Q: The target is the transcriptional regulator MraZ from an unclassified Verrucomicrobiota bacterium, possibly just one domain: MATRSPNILHGEHRHTLDEKNRLIVPLSLRAKEARELIVVRHPNAYLSVFTPEQFDKLYQSLVEKNKEAKERRSFVFMMNHVARTVPIDTQGRMSLAQAEVEHVGPGREVVFTRGSELSLFEIWNVSRHSAATQNEHDRFRVTLETEGV

The starting design is a 92-residue minibinder: SELLTDEEQYKEVKKNMVKIIKNNPEFGFFFPGVIDFAEVEDVDLEEVEEMLERFREFLEERIRRRGPSLSLRNQLENVEEELEKVRRRRRR

Predicted complex (target, then binder):
């Protein structure tokens, strides 16, 4: 078998923040030896999670393509505002800051999803994830009916 | 830091972000949502529309190449909504 389909996002990655705002990061979503991750508050009210290597690669691309210092300063400023380096403890947990908990939204239940090509994974509020999934399901069903599939 | 308390600096950062994303659409993944871009003061609405079009094209190409994801489709939907708002405002 040359390839397998990528993992489809499932509700089995459903987790609950503990009383200290900690989440266990599944090994399926990170390198076993990972010591820290970069958590970014995404404007669509989820958290995008990157490895330090992914983040460095993106920053180097920014520097290469944007020679003016003010643009680089704006990126750094924004990242200092919305991003944080978060250690992973020996039990594979990461602690969310209060700002990150508030960003995800009400309740303590979250869903981990695979990230885009650029991010490692995403953390969504359960209700918001469910709503977004339903919208995609409705689009898929309409497409199948239109295409005769 | 001090930009948390300085609304003018934050607005300047948002204007620079329009330029960054227009030239490097992948950076739309990192930055606050396109909803904020439609509200950025002192940015030409034509420039905002161009930035949104390039980010949309990037998202569509990424979906075609790698397949859809929840975040990619969510971002595409938001970009299309912001494009409609900007285009409506420009037609007035």
């Amino acid at each position: 078998m040359a390839t397998r389909s990528p993992n489809i996002l499932h509700g089995e990655h459903r987790h609950t923040l503990d009383e200290k705002n900690r989440l266990i990061v599944p090994l399926s979503l990170r390198a076993k030896e990972a010591r820290e991750l970069i958590v970014v508050r995404h404007p669509n009210a989820y958290l995008s999670v990157f490895t330090p290597e992914q983040f460095d690669k993106l920053y180097q691309s920014l520097v290469e393509k944007n020679k003016e210092a003010k643009e680089r300063r704006s990126f750094v400023f924004m990242m200092n505002h919305v991003a944080r380096t978060v250690p992973i403890d020996t039990q594979g947990r990461m602690s969310l800051a209060q700002a990150e908990v508030e960003h995800v939204g009400p309740g303590r239940e979250v869903v981990f999803t695979r990230g885009s090509e650029l991010s490692l994974f995403e953390i969504w509020n359960v209700s918001r994830h469910s709503a977004a999934t339903q919208n995609e399901h409705d689009r898929f069903r309409v497409t199948l009916e239109t295409e005769g599939v | 830091s001090e930009l948390l308390t300085d609304e003018e600096q934050y607005k300047e950062v948002k204007k620079n972000m329009v330029k960054i994303i227009k030239n490097n659409p992948e950076f739309g993944f990192f930055f606050p949502g396109v909803i904020d871009f439609a509200e950025v003061e002192d940015v030409d609405l034509e420039e905002v529309e161009e930035m949104l079009e390039r980010f949309r094209e990037f998202l569509e190409e990424r979906i075609r190449r790698r397949g859809p994801s929840l975040s990619l489709r969510n971002q595409l939907e938001n970009v299309e909504e912001e494009l409609e708002k900007v285009r409506r405002r420009r037609r007035r």

How does it sit?

A: Every structure and binding effect here is computed, not measured. Binder helices 1 and 2 cover a hydrophobic target patch including Leu58, Leu62, Phe75, Met78 and Met79. Helix 3 offers arginines to target Glu117, and helix 4 lies along target His42, Asn44, Tyr46 and Trp124.

Q: Binder Phe30 nestles among target Val40, Phe50, Phe55, Leu58, Phe75 and Met79, while binder Arg66 pairs with Glu117. What's the verdict on F30K+R66K?

A: Unfavourable, with weaker predicted binding. The mutant finds no reliable pose. Putting a charge in a greasy pocket is the likely cost, though R66K may contribute.

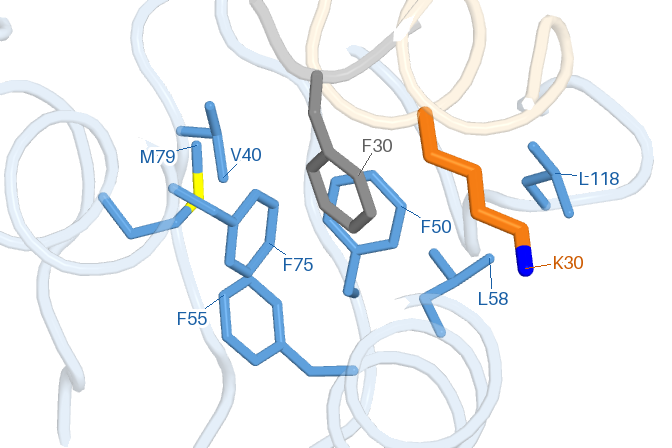
F30K overlaid on the parent's pose near target Phe50, Leu58 and Met79, with the old side chain gray, the new one orange and target residues blue. Dashes in these pictures mark polar contacts in a single prediction; a bond that most other predictions lack is treated as absent in the text.

Q: Binder Lys19 touches target Glu71 near Lys70, and binder Leu70 rests on Trp124, His129 and Ala132. Does K19F+L70V damage the interface?

A: No, binding likely holds. Phe19 only grazes Glu71, while Val70 keeps leucine's partners and adds Thr133. The parent stays.

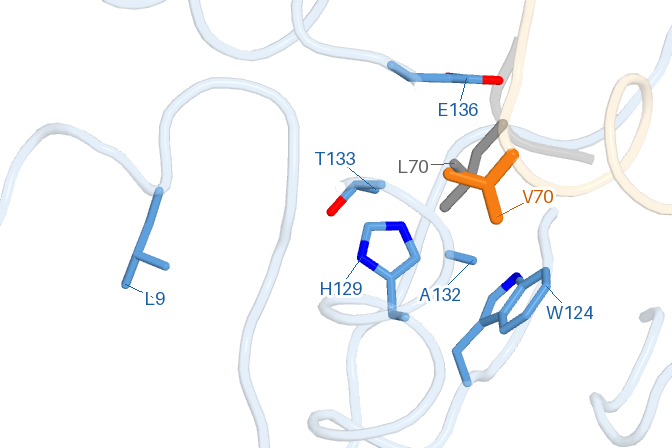
L70V beside target Trp124, His129, Ala132 and Thr133.

Q: Binder Phe27 contacts target Leu58, Leu62 and Phe75. Does F27L leave affinity intact?

A: Predicted affinity actually increases, making this the parent. Leucine keeps those partners, and binder Asn24 gains hydrogen bonds to target Ser61. A smaller hydrophobe may let the neighbouring loop settle better.

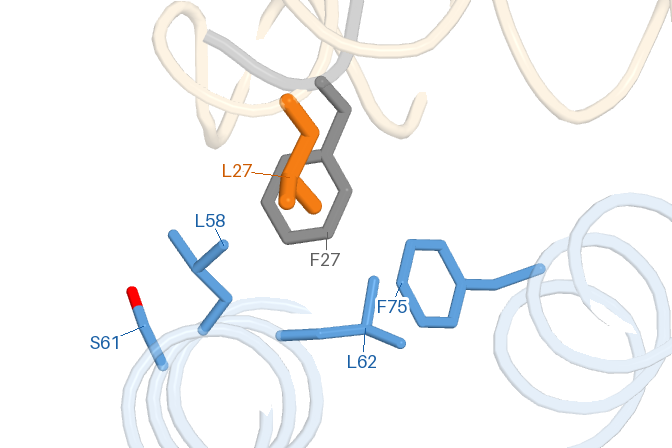
F27L among target Leu58, Ser61, Leu62 and Phe75.

Q: Back to binder Leu70, on target Trp124, His129 and Ala132. Does L70E bind better or worse than the parent?

A: Neither; the prediction is about the same, so Leu70 stays. Glutamate loses His129 but reaches Glu136 and hydrogen-bonds to Thr133. The site seems open enough to accept a charge.

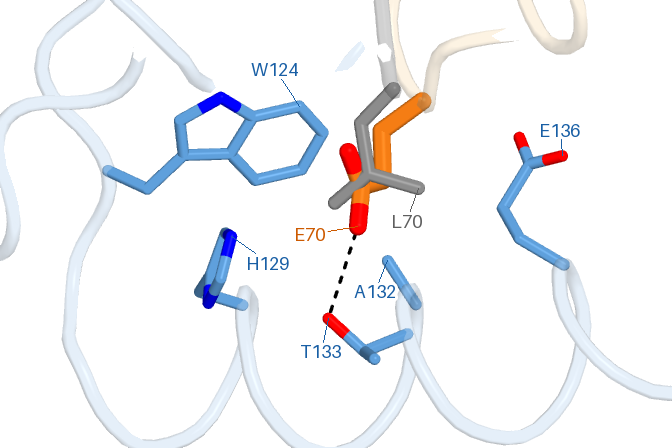
L70E near target Trp124, Thr133 and Glu136.

Q: Binder Ile20 touches target Leu62 and Glu71, Asn24 meets Ser61, Lys65 and Asn66, and Phe29 leans on Leu118. Does I20V+N24T+F29E do anything to binding?

A: Yes, it strengthens predicted binding, and all three carry forward. Val20 keeps isoleucine's partners, Thr24 retains the Asn66 hydrogen bond, and Glu29's backbone bonds to target His42. Binder Glu26 also gains a salt bridge with Lys65. No single mutation can take the credit.

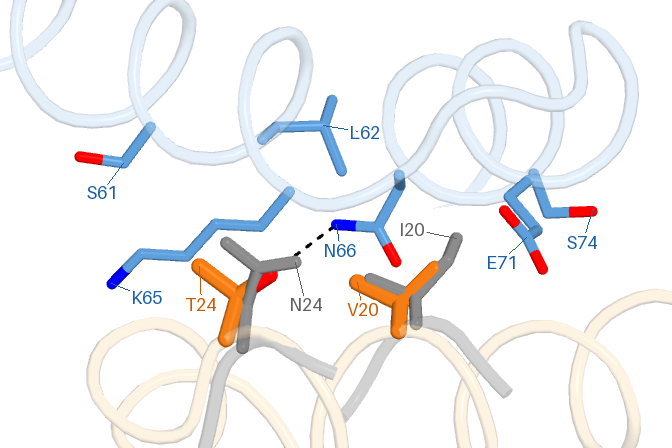
N24T and I20V near target Ser61, Leu62, Asn66 and Glu71.

Q: Binder Val20 sits against target Leu62 and Glu71, Gly33 skims Pro43, and Leu70 rests on Trp124. True or false: V20Q+G33M+L70Q makes a weaker binder.

A: True, far weaker in the prediction, with no dependable pose. Since position 70 tolerates glutamate, suspicion falls on the polar Gln20 beside target Leu62, or on losing a flexible loop glycine.

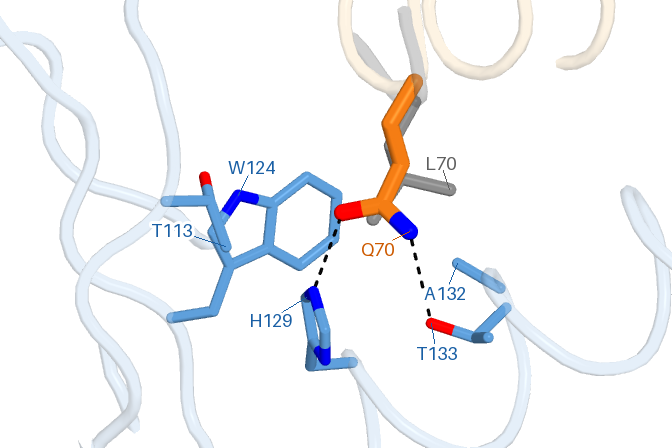
L70Q near target Trp124, His129 and Ala132.

Q: Binder Pro32 brushes target Pro43, and Gln75 lies against His42. What's the verdict on P32V+Q75D?

A: Favourable: predicted binding improves, giving a new parent. Val32 remains peripheral, but Asp75 hydrogen-bonds to His42, a natural partner for a carboxylate. Binder Phe31 and Ile35 also pick up target Met79 and Met78, respectively. Either mutation could be responsible.

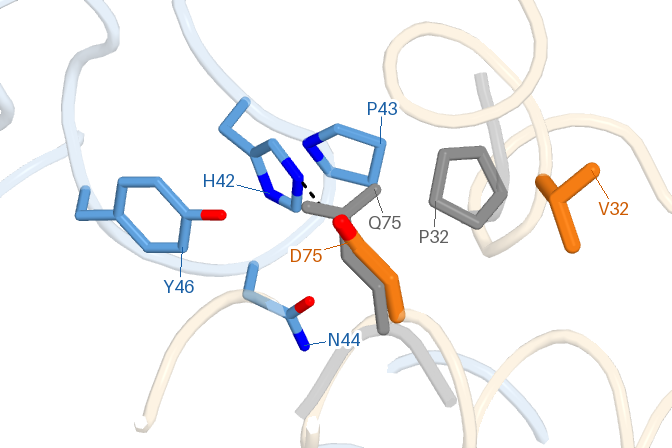
Q75D and P32V near target His42, Pro43 and Asn44.

Q: Binder Asn16 touches target Lys70 and hydrogen-bonds to Ser74, Val20 meets Leu62 and Glu71, and Glu29 hovers near His42 and Leu118. Does N16M+V20L+E29F damage the interface?

A: Yes, binding likely suffers badly. Phe29 gains packing on His42, Ser48 and Leu118, but Met16 gives up the Ser74 hydrogen bond and Leu20 trades Leu62 for Asn66. Binder Met17 also loses target Phe75, suggesting that the added bulk displaces helix 1.

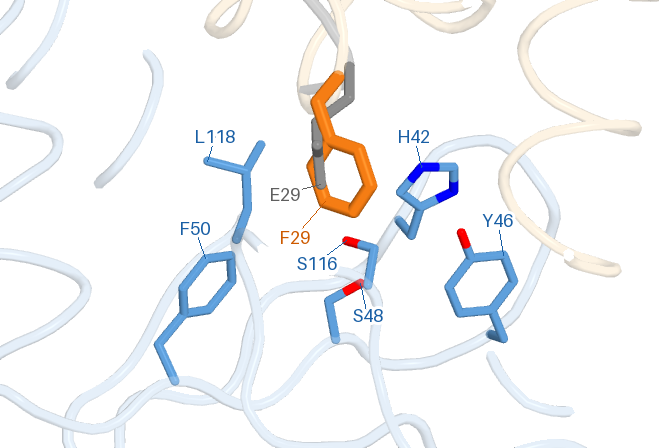
E29F near target His42, Ser48 and Leu118.

Q: Binder Glu29 makes only glancing contacts, and Asn74 touches target Asn44. Does E29A+N74Q leave affinity intact?

A: Yes, predicted affinity is intact, and the parent stays. Ala29 bonds to His42 through its backbone, which needs no particular side chain. Gln74 extends to Trp124 without evident benefit.

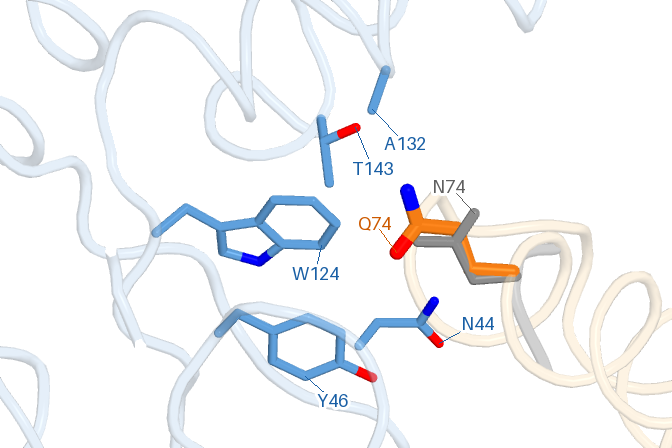
N74Q near target Asn44 and Trp124.

Q: Binder Asn78 hydrogen-bonds to target Asn44, with Glu29 still at the fringe. Is E29Q+N78D better or worse than the parent?

A: Neither, by prediction, so it isn't kept. Asp78 preserves the Asn44 bond, and Gln29 makes the backbone bond to His42. The side chain at 29 again seems to matter little.

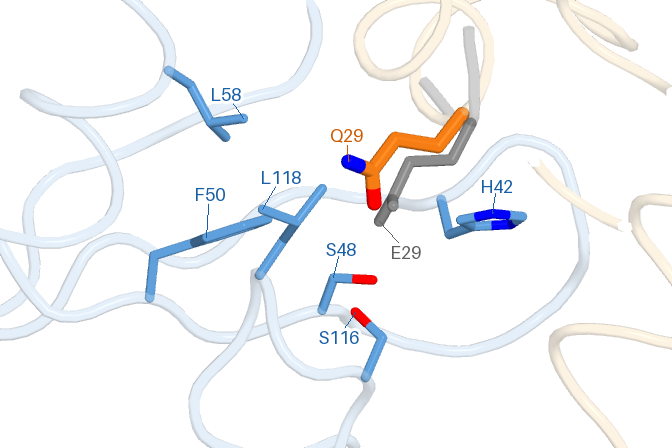
E29Q near target His42, Ser48 and Leu118.

Q: Binder Met17 fits against target Ser74, Phe75 and Met78. Does M17Y do anything to binding?

A: Yes, it sharply weakens predicted binding. Tyr17 makes no lasting target contact, and binder Phe31 loses Phe75. A rigid ring probably cannot fit where flexible methionine does.

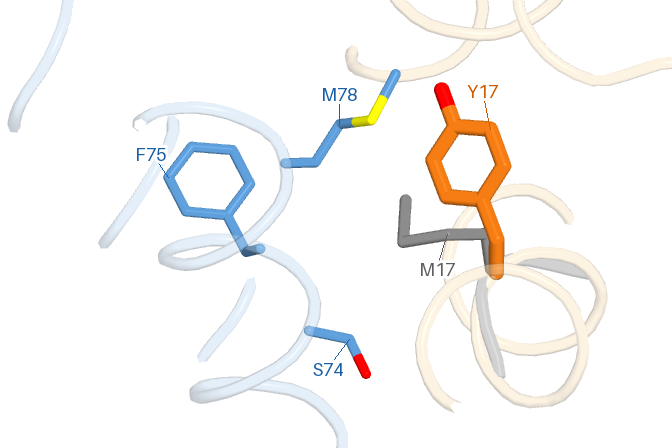
M17Y beside target Ser74, Phe75 and Met78.

Q: Binder Val13 touches target Ser74, Phe77 and Met78, and Val34 touches Pro43. True or false: V13A+V34A makes a weaker binder.

A: False, it is predicted to be stronger and becomes the parent. Ala13 keeps Ser74 and Met78 but loses Phe77, and Ala34 keeps Pro43. Less bulk may ease the fit, though the contacts don't explain the gain.

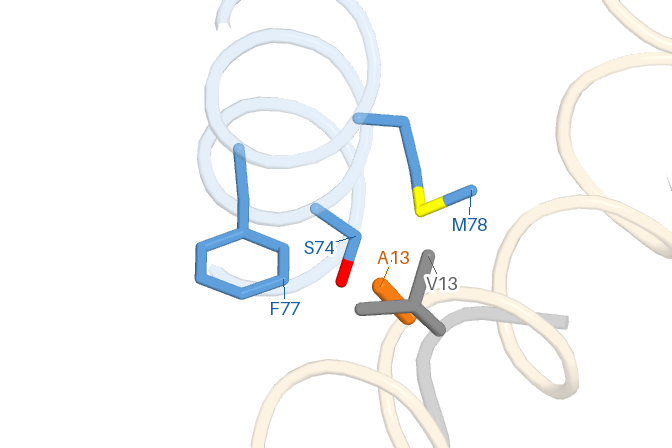
V13A beside target Ser74, Phe77 and Met78.

Q: Binder Ala34 rests on target Pro43. What's the verdict on A34G?

A: Neutral: predicted binding is unchanged, and alanine stays. Glycine all but loses Pro43, so that contact is probably worth little.

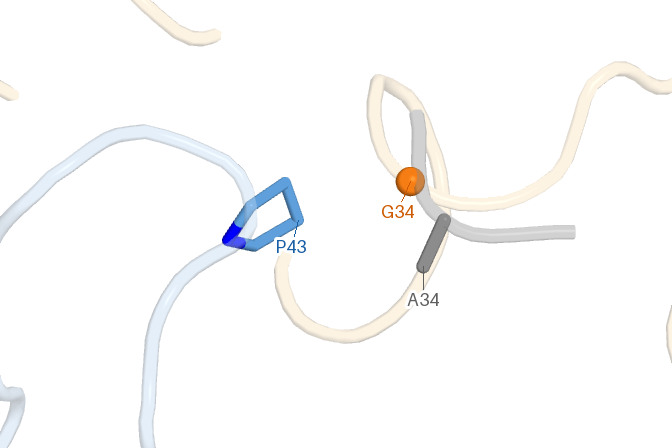
A34G beside target Pro43.

Q: Binder Asp6 just reaches target Phe77, and binder Phe58 just reaches Leu118. Does D6T+F58Y damage the interface?

A: No, binding likely holds, and the parent stays. Both replacements remain at the margin, apparently too remote to matter.

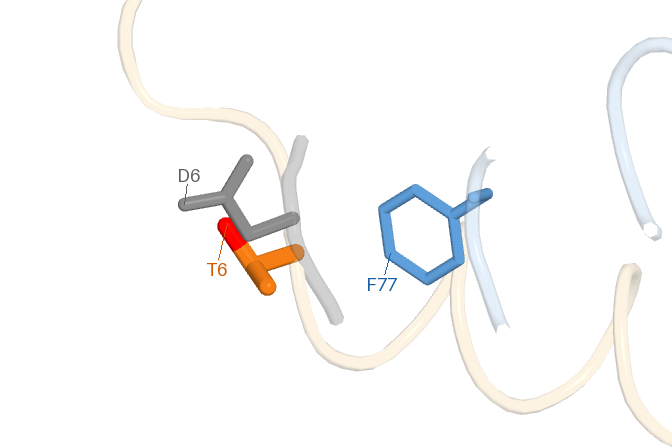
D6T near target Phe77.

Q: Binder Ala13 meets target Ser74 and Met78, while Phe30 contacts Val40, Phe50, Leu58 and Met79. Does A13M+F30L leave affinity intact?

A: No, predicted affinity drops. Leu30 loses Val40 and Leu58. Met13 reaches Phe77, but binder Tyr10 and Met17 come off Met78. An underfilled pocket, a crowded helix 1, or both could explain it.

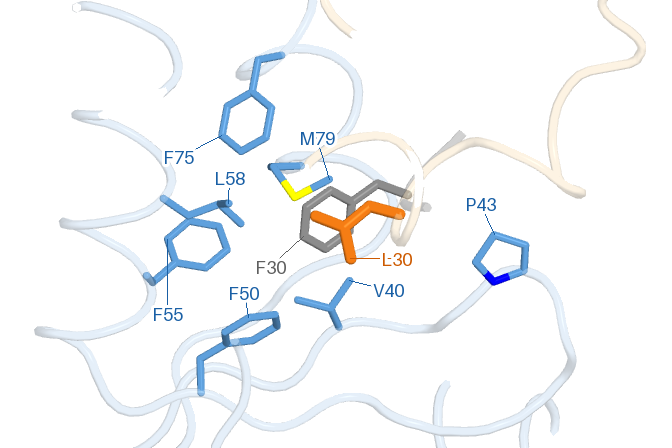
F30L among target Val40, Phe50, Leu58 and Met79.

Q: Which design comes out best?

A: The one carrying V13A+I20V+N24T+F27L+F29E+P32V+V34A+Q75D, predicted to bind far better than the start, with a confidently modelled interface: SELLTDEEQYKEAKKNMVKVIKNTPELGEFFVGAIDFAEVEDVDLEEVEEMLERFREFLEERIRRRGPSLSLRNDLENVEEELEKVRRRRRR

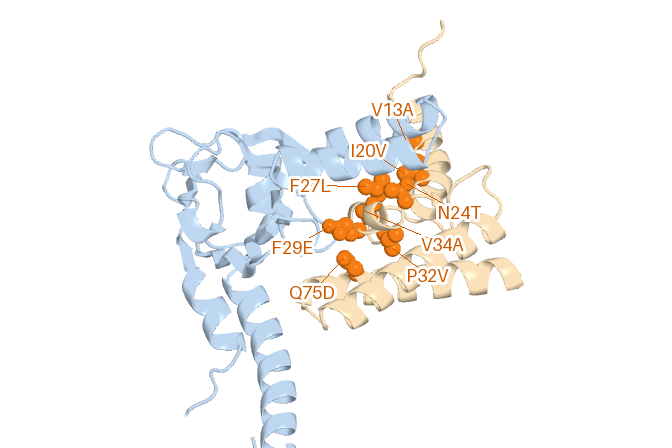
The final complex, with the target pale blue, the binder pale orange and side chains that differ from the start as orange spheres.

Q: So what does this target want from a binder?

A: The predictions favour closely fitted hydrophobes on its Leu58, Leu62, Phe75, Met78 and Met79 patch. On the binder, that means flexible Met17, leucine over phenylalanine at 27, and large aromatics at 30 and 31. Compact Ala13 and Val20 accompany gains, though neither is tested alone.

Around that core, the best model pairs binder Asn16 with target Ser74, Thr24 with Asn66, Glu26 with Lys65, Asp75 with His42, Asn78 with Asn44, and helix 3 arginines with Glu117. Binder positions 6, 29, 34, 58 and 70 accept some variation.

The predictions argue against tyrosine at 17. Less certainly, because those mutations come in combinations, they discourage lysine or leucine at 30, methionine at 13, 16 or 33, and glutamine or leucine at 20.